# Tuning an antibody Fv against 3-isopropylmalate dehydratase

The target is a sequence from Mucilaginibacter 3-isopropylmalate dehydratase, possibly a single domain of the protein.

Target sequence: MEIMDLYGKKIKIIDLQLAILQADDFRHYQLNGSDKAEYNRQQQAYWEDIYIKLMLLEQQQDNHETEKLD

Starting antibody Fv: VH: QVQLLESGGKLVKPGGSLRLSCAASGFTYSDYYMIWIRQAPGKGLEWISYIDESGKTKIYADSLMGRFTISRDNAKNSLYLQMNSLRTEDTAVYYCARRGIRRSDSDSGGRLEVHWGQGTLVTVSS VL: DIVMTQSPLSLPVTPGEPASISCRSSQSLLYIGGLNFLEWYLQKPGQSPQLLIYLASNRASGVPDRFSGSGSGTDFTLKISRVEAEDAGVYYCMQTVQLPLTFGGGTKVEIK

Predicted structure:
Amino acid sequence: MEIMDLYGKKIKIIDLQLAILQADDFRHYQLNGSDKAEYNRQQQAYWEDIYIKLMLLEQQQDNHETEKLD
Amino acid sequence: QVQLLESGGKLVKPGGSLRLSCAASGFTYSDYYMIWIRQAPGKGLEWISYIDESGKTKIYADSLMGRFTISRDNAKNSLYLQMNSLRTEDTAVYYCARRGIRRSDSDSGGRLEVHWGQGTLVTVSS
Amino acid sequence: DIVMTQSPLSLPVTPGEPASISCRSSQSLLYIGGLNFLEWYLQKPGQSPQLLIYLASNRASGVPDRFSGSGSGTDFTLKISRVEAEDAGVYYCMQTVQLPLTFGGGTKVEIK
Repeated sequence: MEIMDLYGKKIKIIDLQLAILQADDFRHYQLNGSDKAEYNRQQQAYWEDIYIKLMLLEQQQDNHETEKLD
Repeated sequence: QVQLLESGGKLVKPGGSLRLSCAASGFTYSDYYMIWIRQAPGKGLEWISYIDESGKTKIYADSLMGRFTISRDNAKNSLYLQMNSLRTEDTAVYYCARRGIRRSDSDSGGRLEVHWGQGTLVTVSS
Repeated sequence: DIVMTQSPLSLPVTPGEPASISCRSSQSLLYIGGLNFLEWYLQKPGQSPQLLIYLASNRASGVPDRFSGSGSGTDFTLKISRVEAEDAGVYYCMQTVQLPLTFGGGTKVEIK
């Protein structure tokens, strides 16, 4: 299963549940120091985007599983 | 200041059951995912289970074959591992761990942190 | 499962000398964000493990500058620039690309 990141790179998702956990962690990542504000903003934006796309992918999986069982 | 303390490890016979506990303090427990890792005597480390912050998502190593159940009680800051149908190969020190980036209670930079308890020994032997 | 292979199994080192530990994975750990999902842990005698390095090269909080991680894909190295007595113990690598999380077999560092 694949997603497209903010920079147009395709990413093959190897383990969806673990990837969600990691993206949830990394969207909170930040370095101390006032000179790190722009870096932190860019990393947070990247991992927020990854997190949202992974959550949508999980929802599609859950809906597909439910429809098959019905 | 983060502290994790496992308890409940003891000698049990094959086929028996045992419940391990992990008491958490020094952080907002309900904000964090928790894991169990074990280490057989003289051997390396083996991840065995994961539970999300709400307790809804529980994932196990396939080698456990449904014999173990992870759970948490966020009101008591506690993590549990119910072990059933114990086998001699389950003999190990069992660690609980908090793995993740420091969140709402962090006054320092958000780096990955992994906090381990001291471990509790489970011995499965006739 | 991703198999993690460490070498050497045992590494005696004189205090003040460098040490180098190798970790190889059966699958690439280069993954989301162009990052390598590889961690290094130290387990000192009689203690629980502690995180040294995450994402292959980032030092965890409180880890001295003498520890450094490098590598990409399937080959990774932990280096200790000048080994101190407190560095004795067993070093483990671990991958976080997929479940189950898997560790290398360990490298025992002994101070002579």

The site centres on a target helix bearing nonpolar L18, L21 and F26, polar Q17 and Q22, and acidic D24 and D25. The stretch from I11 to D15 precedes it, a loop from Y29 to N32 follows it, and helical Y46, W47 and I50 lie nearby.

Antibody residues carry H: or L: for the heavy or light chain and are numbered sequentially along each chain, while target residues have no prefix. All structures and outcomes here are computed predictions, untested by experiment.

## Step 1: H:G109P and L:Y31D

The backbone of H:G109 in CDR-H3 hydrogen-bonds to N32, while L:Y31 in CDR-L1 rests against I14 and bonds to its backbone. What happens with proline and aspartate in their places?

Result: Predicted affinity decreases sharply, and the starting design stays. The variant cannot be placed reliably on the target, so its contacts are unknown. Aspartate may be a poor neighbour for nonpolar I14, or proline may distort the loop, but the two effects cannot be separated.

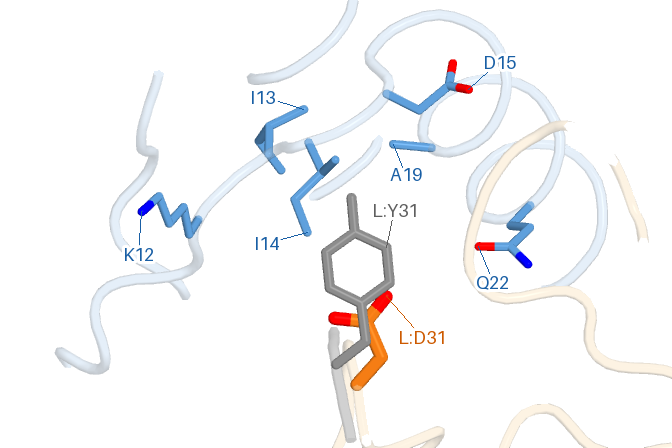
L:Y31D near target I13, I14 and D15, with the old side chain gray, the new one orange and target residues blue. Here and below, any dashes link polar atoms that lie close in one sampled model; a bond that most other predictions lack is treated as absent in the text.

## Step 2: L:I32V

L:I32 in CDR-L1 nestles against a hydrophobic cluster of I11, W47 and I50. How does valine, one carbon smaller, fare there?

Result: The variant is predicted to bind more weakly and is dropped. Valine reaches the same residues, so the contacts alone do not explain the loss. It may fill the space less snugly.

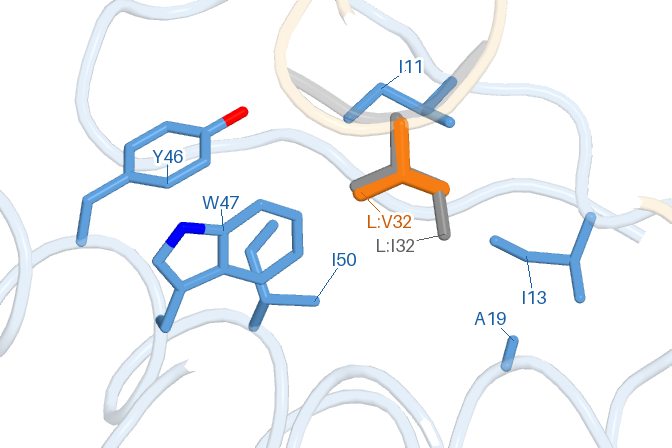
L:I32V among target I11, W47 and I50.

## Step 3: H:T57V

H:T57 in CDR-H2 only grazes Q17. What follows when valine replaces its hydroxyl with a methyl group?

Result: Predicted affinity is about the same, and threonine stays. Valine also just brushes Q17, which suggests that the hydroxyl contributes little at this edge of the interface.

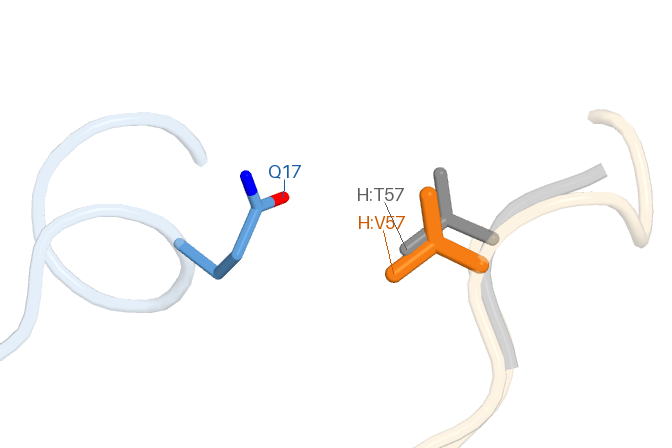
H:T57V beside target Q17.

## Step 4: L:Y31S and L:F37R

In CDR-L1, L:Y31 covers I14 and bonds to its backbone, and L:F37 lies against Q22 and F26. What do serine and arginine do in place of these rings?

Result: This is expected to be a far weaker binder, and neither swap is kept. No dependable bound arrangement emerges. Removing both rings plausibly strips cover from I14 and F26, though either swap could account for most of the loss.

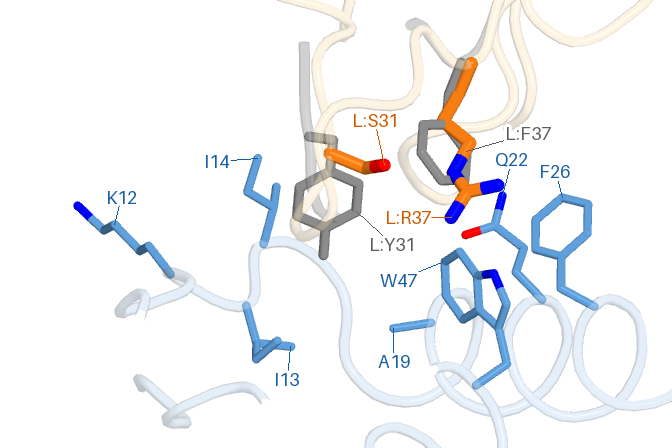
L:Y31S and L:F37R laid onto the earlier design's pose, near target I14, Q22 and F26.

## Step 5: H:G110Y

H:G110 in CDR-H3 makes a backbone-to-backbone hydrogen bond with Q30. What comes of adding a tyrosine side chain?

Result: The variant scores level with the best design so far and is set aside. The backbone bond survives and the ring leans on Q30, while L:F37 loses contact with F26. The gain and loss may offset each other.

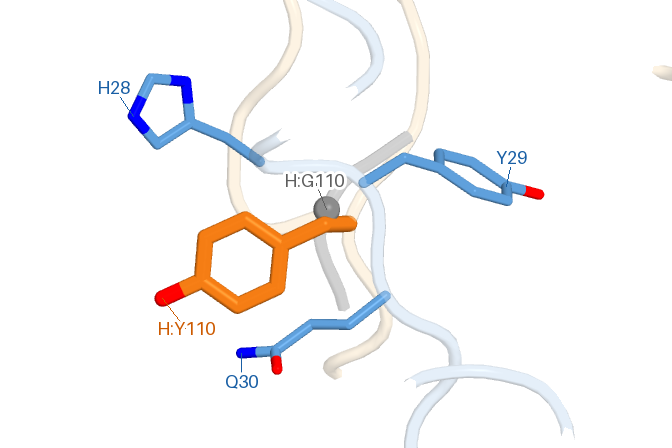
H:G110Y near target H28, Y29 and Q30.

## Step 6: H:R103N and L:L35V

H:R103 in CDR-H3 forms salt bridges with D24 and D25 and lies against H28, while L:L35 in CDR-L1 skims W47. How do the shorter asparagine and valine compare?

Result: The pair is expected to reduce affinity and is not kept. Neither new residue holds a lasting contact with the target. Losing a positive charge beside the acidic patch seems the likelier cause, although the light-chain swap may contribute.

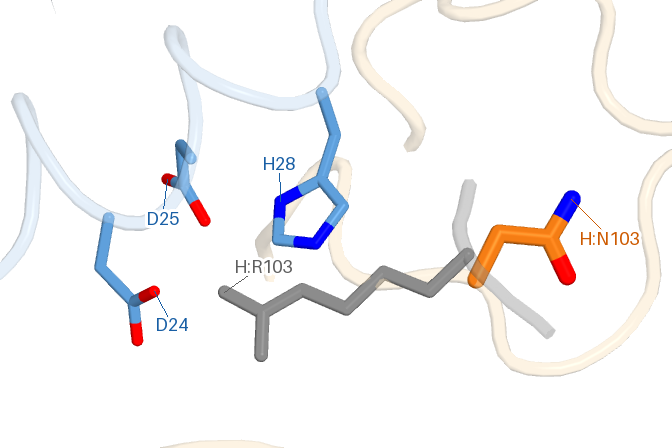
H:R103N with target D24, D25 and H28.

## Step 7: L:Y31I and L:V97T

L:Y31 and the CDR-L3 residue L:V97 both touch I14, and the tyrosine also bonds to its backbone. What if they become isoleucine and threonine?

Result: The variant scores far below the starting design, which remains in place. Its position on the target is too uncertain to assign contacts. Isoleucine is nonpolar but lacks tyrosine's ring and hydroxyl, and threonine adds polarity beside I14. Every variant lacking L:Y31 has fared badly, which points to that residue, although each carries a second swap.

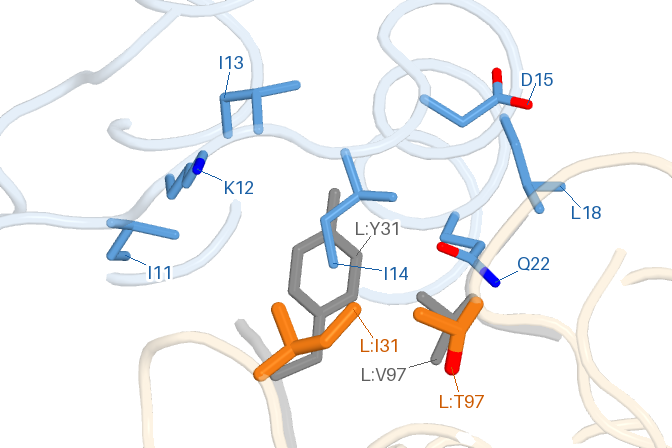
L:Y31I and L:V97T laid onto the earlier design's pose, near target I14, D15 and L18.

## Step 8: H:I101V

H:I101 in CDR-H3 sits among D25, F26, H28 and Y29. What does trimming it to valine do?

Result: Predicted affinity increases, making this the best design so far. Valine touches D25 and H28, and its backbone gains a hydrogen bond to D25. The smaller side chain may let the loop settle close enough to form that bond.

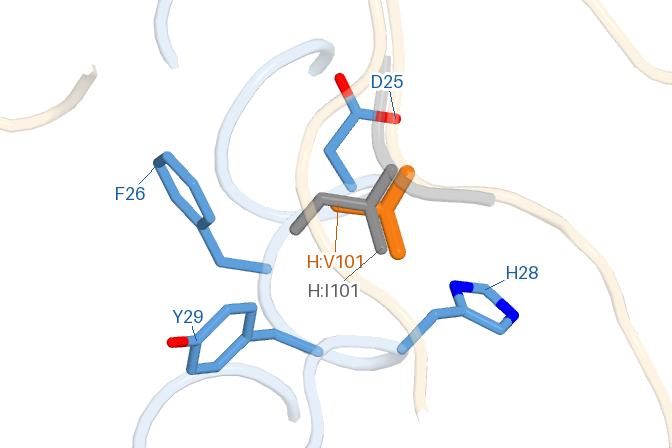
H:I101V among target D25, F26, H28 and Y29.

## Step 9: H:G110A

With H:V101 carried forward, H:G110 still pairs its backbone with that of Q30. How does alanine fare here?

Result: The swap is expected to leave affinity essentially unchanged, so glycine stays. The backbone bond persists, and elsewhere H:I59 loses contact with Q17. As with tyrosine, the bond appears not to require glycine's flexibility.

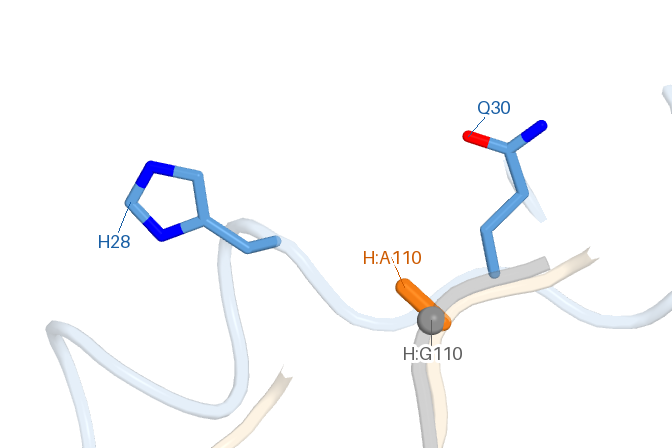
H:G110A near target H28 and Q30.

## Step 10: H:D52S and H:K56R

Neither H:D52 nor H:K56 in CDR-H2 touches the target consistently. What happens when they become serine and arginine?

Result: The variant is predicted to bind more tightly, and both swaps are carried forward. Neither new residue makes a steady contact, and L:F37 loses its contact with F26, so the contacts do not explain the gain. Removing a negative charge might suit this acidic site, or the pair might subtly reshape the loop.

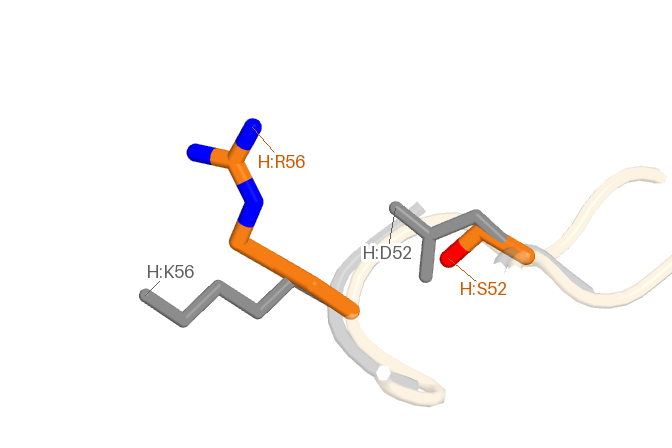
H:D52S and H:K56R, with no target residue close enough to draw.

## Step 11: H:R103D and L:V97I

H:R103 pairs with D24 and D25 and touches H28, while L:V97 rests on I14. What is the effect of a charge reversal at the first position and a larger side chain at the second?

Result: A weaker binder is expected, and both swaps are discarded. H:D103 loses the salt bridges and only grazes H28, while L:I97 lightly brushes I14, D15 and L18. L:L35 gains contact with W47, but H:I59 parts from Q17 and H:V101 from Y29. Lost charge pairing would fit both this step and step 6, and repulsion from the acidic patch may add to it here.

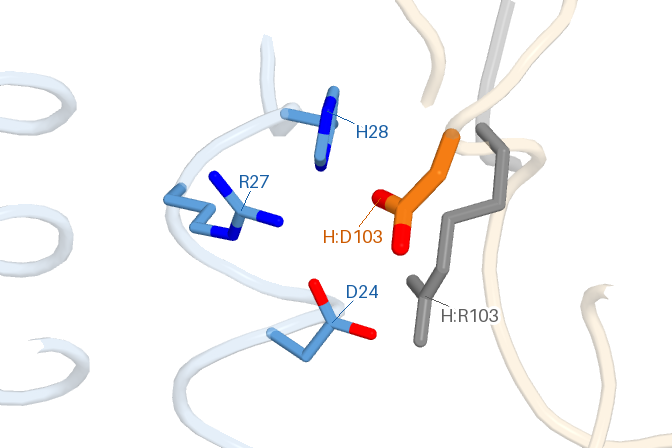
H:R103D near target D24, R27 and H28, with the old binder laid onto the new pose.

## Step 12: H:G109Y and L:L99I

H:G109 bonds to N32 through its backbone. L:L99 in CDR-L3 does the same with D15 and also touches L18. How do tyrosine and isoleucine perform in their places?

Result: Predicted affinity decreases, so the pair is left behind. H:Y109 lies against N32 and hydrogen-bonds to it, while L:I99 keeps the backbone bond and leans on D15. H:Y50 gains contact with L18 and H:T57 with Q17. However, the bond from H:V101 to D25 disappears, and Y29 loses both its contact with H:R111 and its bond to L:Y54. These losses may outweigh the gains.

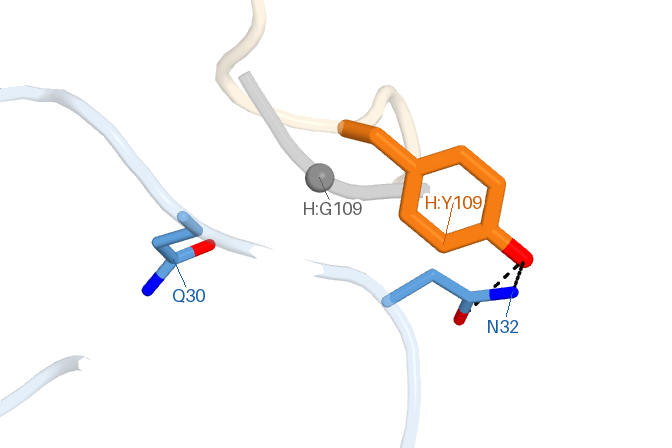
H:G109Y beside target Q30 and N32.

## Step 13: H:G110R and L:L99S

H:G110 bonds to the backbone of Q30, and L:L99 touches L18 while its backbone bonds to D15. What do arginine and serine bring?

Result: Together they are expected to enhance affinity, giving a new best design so far. Both backbone bonds remain, H:R110 lies along Q30, and L:S99 adds a side-chain hydrogen bond to D15. H:Y50 now touches L18 and bonds to its backbone, and H:T57 meets Q17, while H:Y33 loses a bond to D25.

A small hydroxyl suits an aspartate partner, and extra positive charge may suit the acidic target, but neither swap is tested alone. The H:Y50 and H:T57 contacts also appear in step 12, so they seem insufficient by themselves.

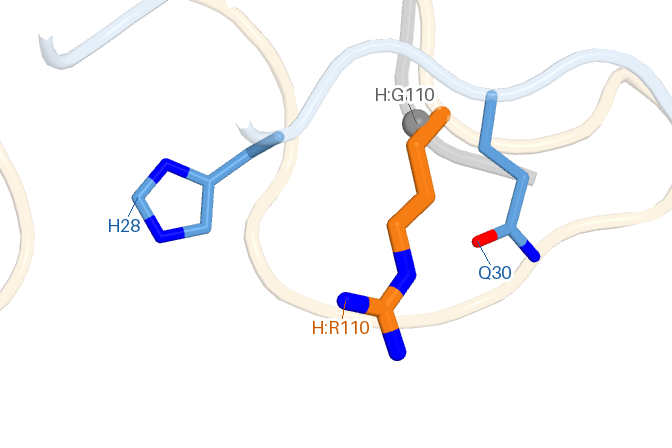
H:G110R near target H28 and Q30.

## Step 14: H:R111P

H:R111 in CDR-H3 lies against Y29. What happens with a rigid proline there?

Result: Predicted affinity holds roughly steady, and arginine stays. Proline only skims Y29 and Q30, and H:R99 loses its bond to Q22. Meanwhile, the H:G109 backbone bonds to N32 and H:L112 meets F26, so the loop may compensate by redistributing its contacts.

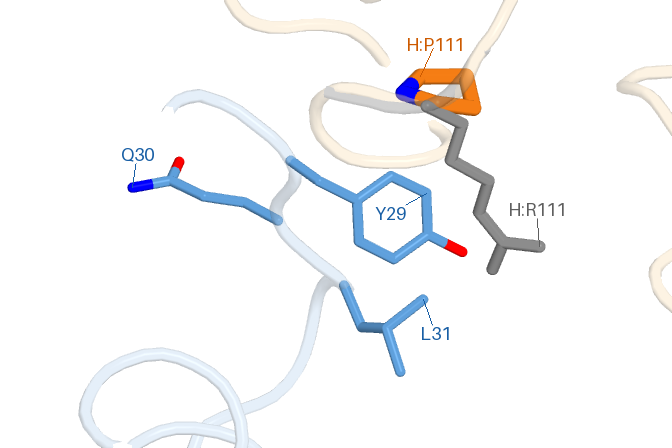
H:R111P near target Y29, Q30 and L31.

## Step 15: L:G34R and L:Y54L

L:G34 in CDR-L1 has no regular target contact, while the framework residue L:Y54 rests against Y29 and hydrogen-bonds to it. How do arginine and leucine fare?

Result: The variant is predicted to bind much more weakly and is rejected. L:R34 just reaches K9, and L:L54 touches F26 instead of Y29. L:F37 regains F26, but H:V101 loses it, and the bonds from H:R99 to Q22 and H:S106 to N32 vanish. Losing the hold on Y29 is a plausible cause, though replacing glycine could also strain CDR-L1.

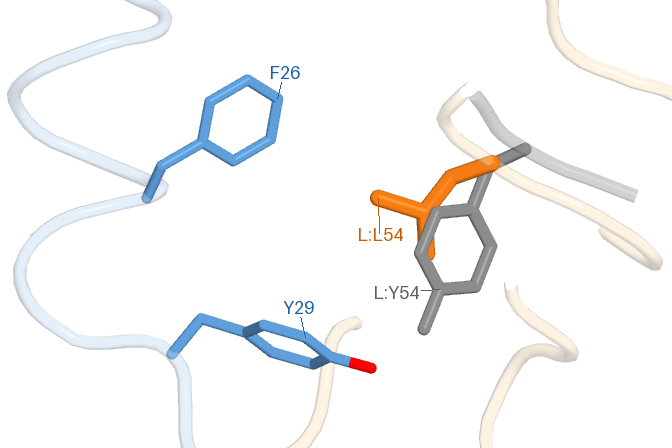
L:Y54L with target F26 and Y29.

## The resulting design

The best design overall comes from step 13 and carries H:D52S, H:K56R, H:I101V, H:G110R and L:L99S. It is predicted to bind far more tightly than the starting Fv, with a confidently modelled interface. In this model H:R56 forms a salt bridge with E58, a contact not seen when that swap first appears.

Final Fv: VH: QVQLLESGGKLVKPGGSLRLSCAASGFTYSDYYMIWIRQAPGKGLEWISYISESGRTKIYADSLMGRFTISRDNAKNSLYLQMNSLRTEDTAVYYCARRGVRRSDSDSGRRLEVHWGQGTLVTVSS VL: DIVMTQSPLSLPVTPGEPASISCRSSQSLLYIGGLNFLEWYLQKPGQSPQLLIYLASNRASGVPDRFSGSGSGTDFTLKISRVEAEDAGVYYCMQTVQSPLTFGGGTKVEIK

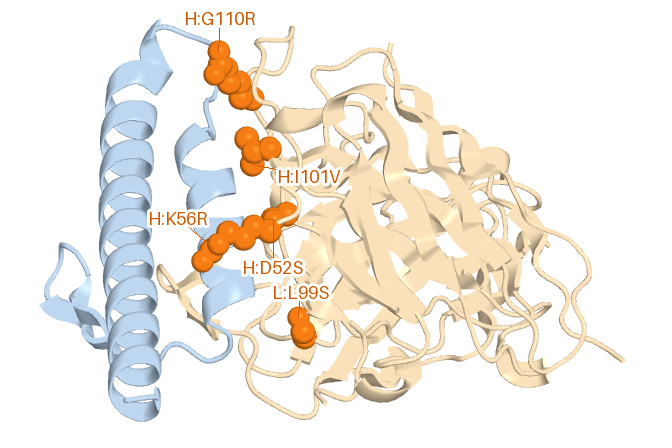
The whole final complex, with the target pale blue, the binder pale orange and side chains that differ from the start as orange spheres.

## What does this target want from a binder?

On the light chain, the predictions favor tyrosine at L:31 against I14, isoleucine over valine at L:32 against I11, W47 and I50, and aromatic residues at L:37 by Q22 and L:54 by Y29. At L:99 they favor a small hydrogen-bond donor facing D15.

On the heavy chain, they favor compact valine at H:101, with its backbone bonded to D25, and arginine at H:103 beside the acidic patch. Serine at H:52 and arginine at H:56 are favored as a pair. H:110 keeps its backbone bond to Q30 with every side chain tried, and arginine there is favored alongside L:S99.

The predictions argue against removing the light chain's contacting rings or the positive charge at H:103, and both variants that replace glycine at H:109 score lower. Of these preferences, only those at L:32 and H:101 rest on single swaps, and the others are inferred from pairs.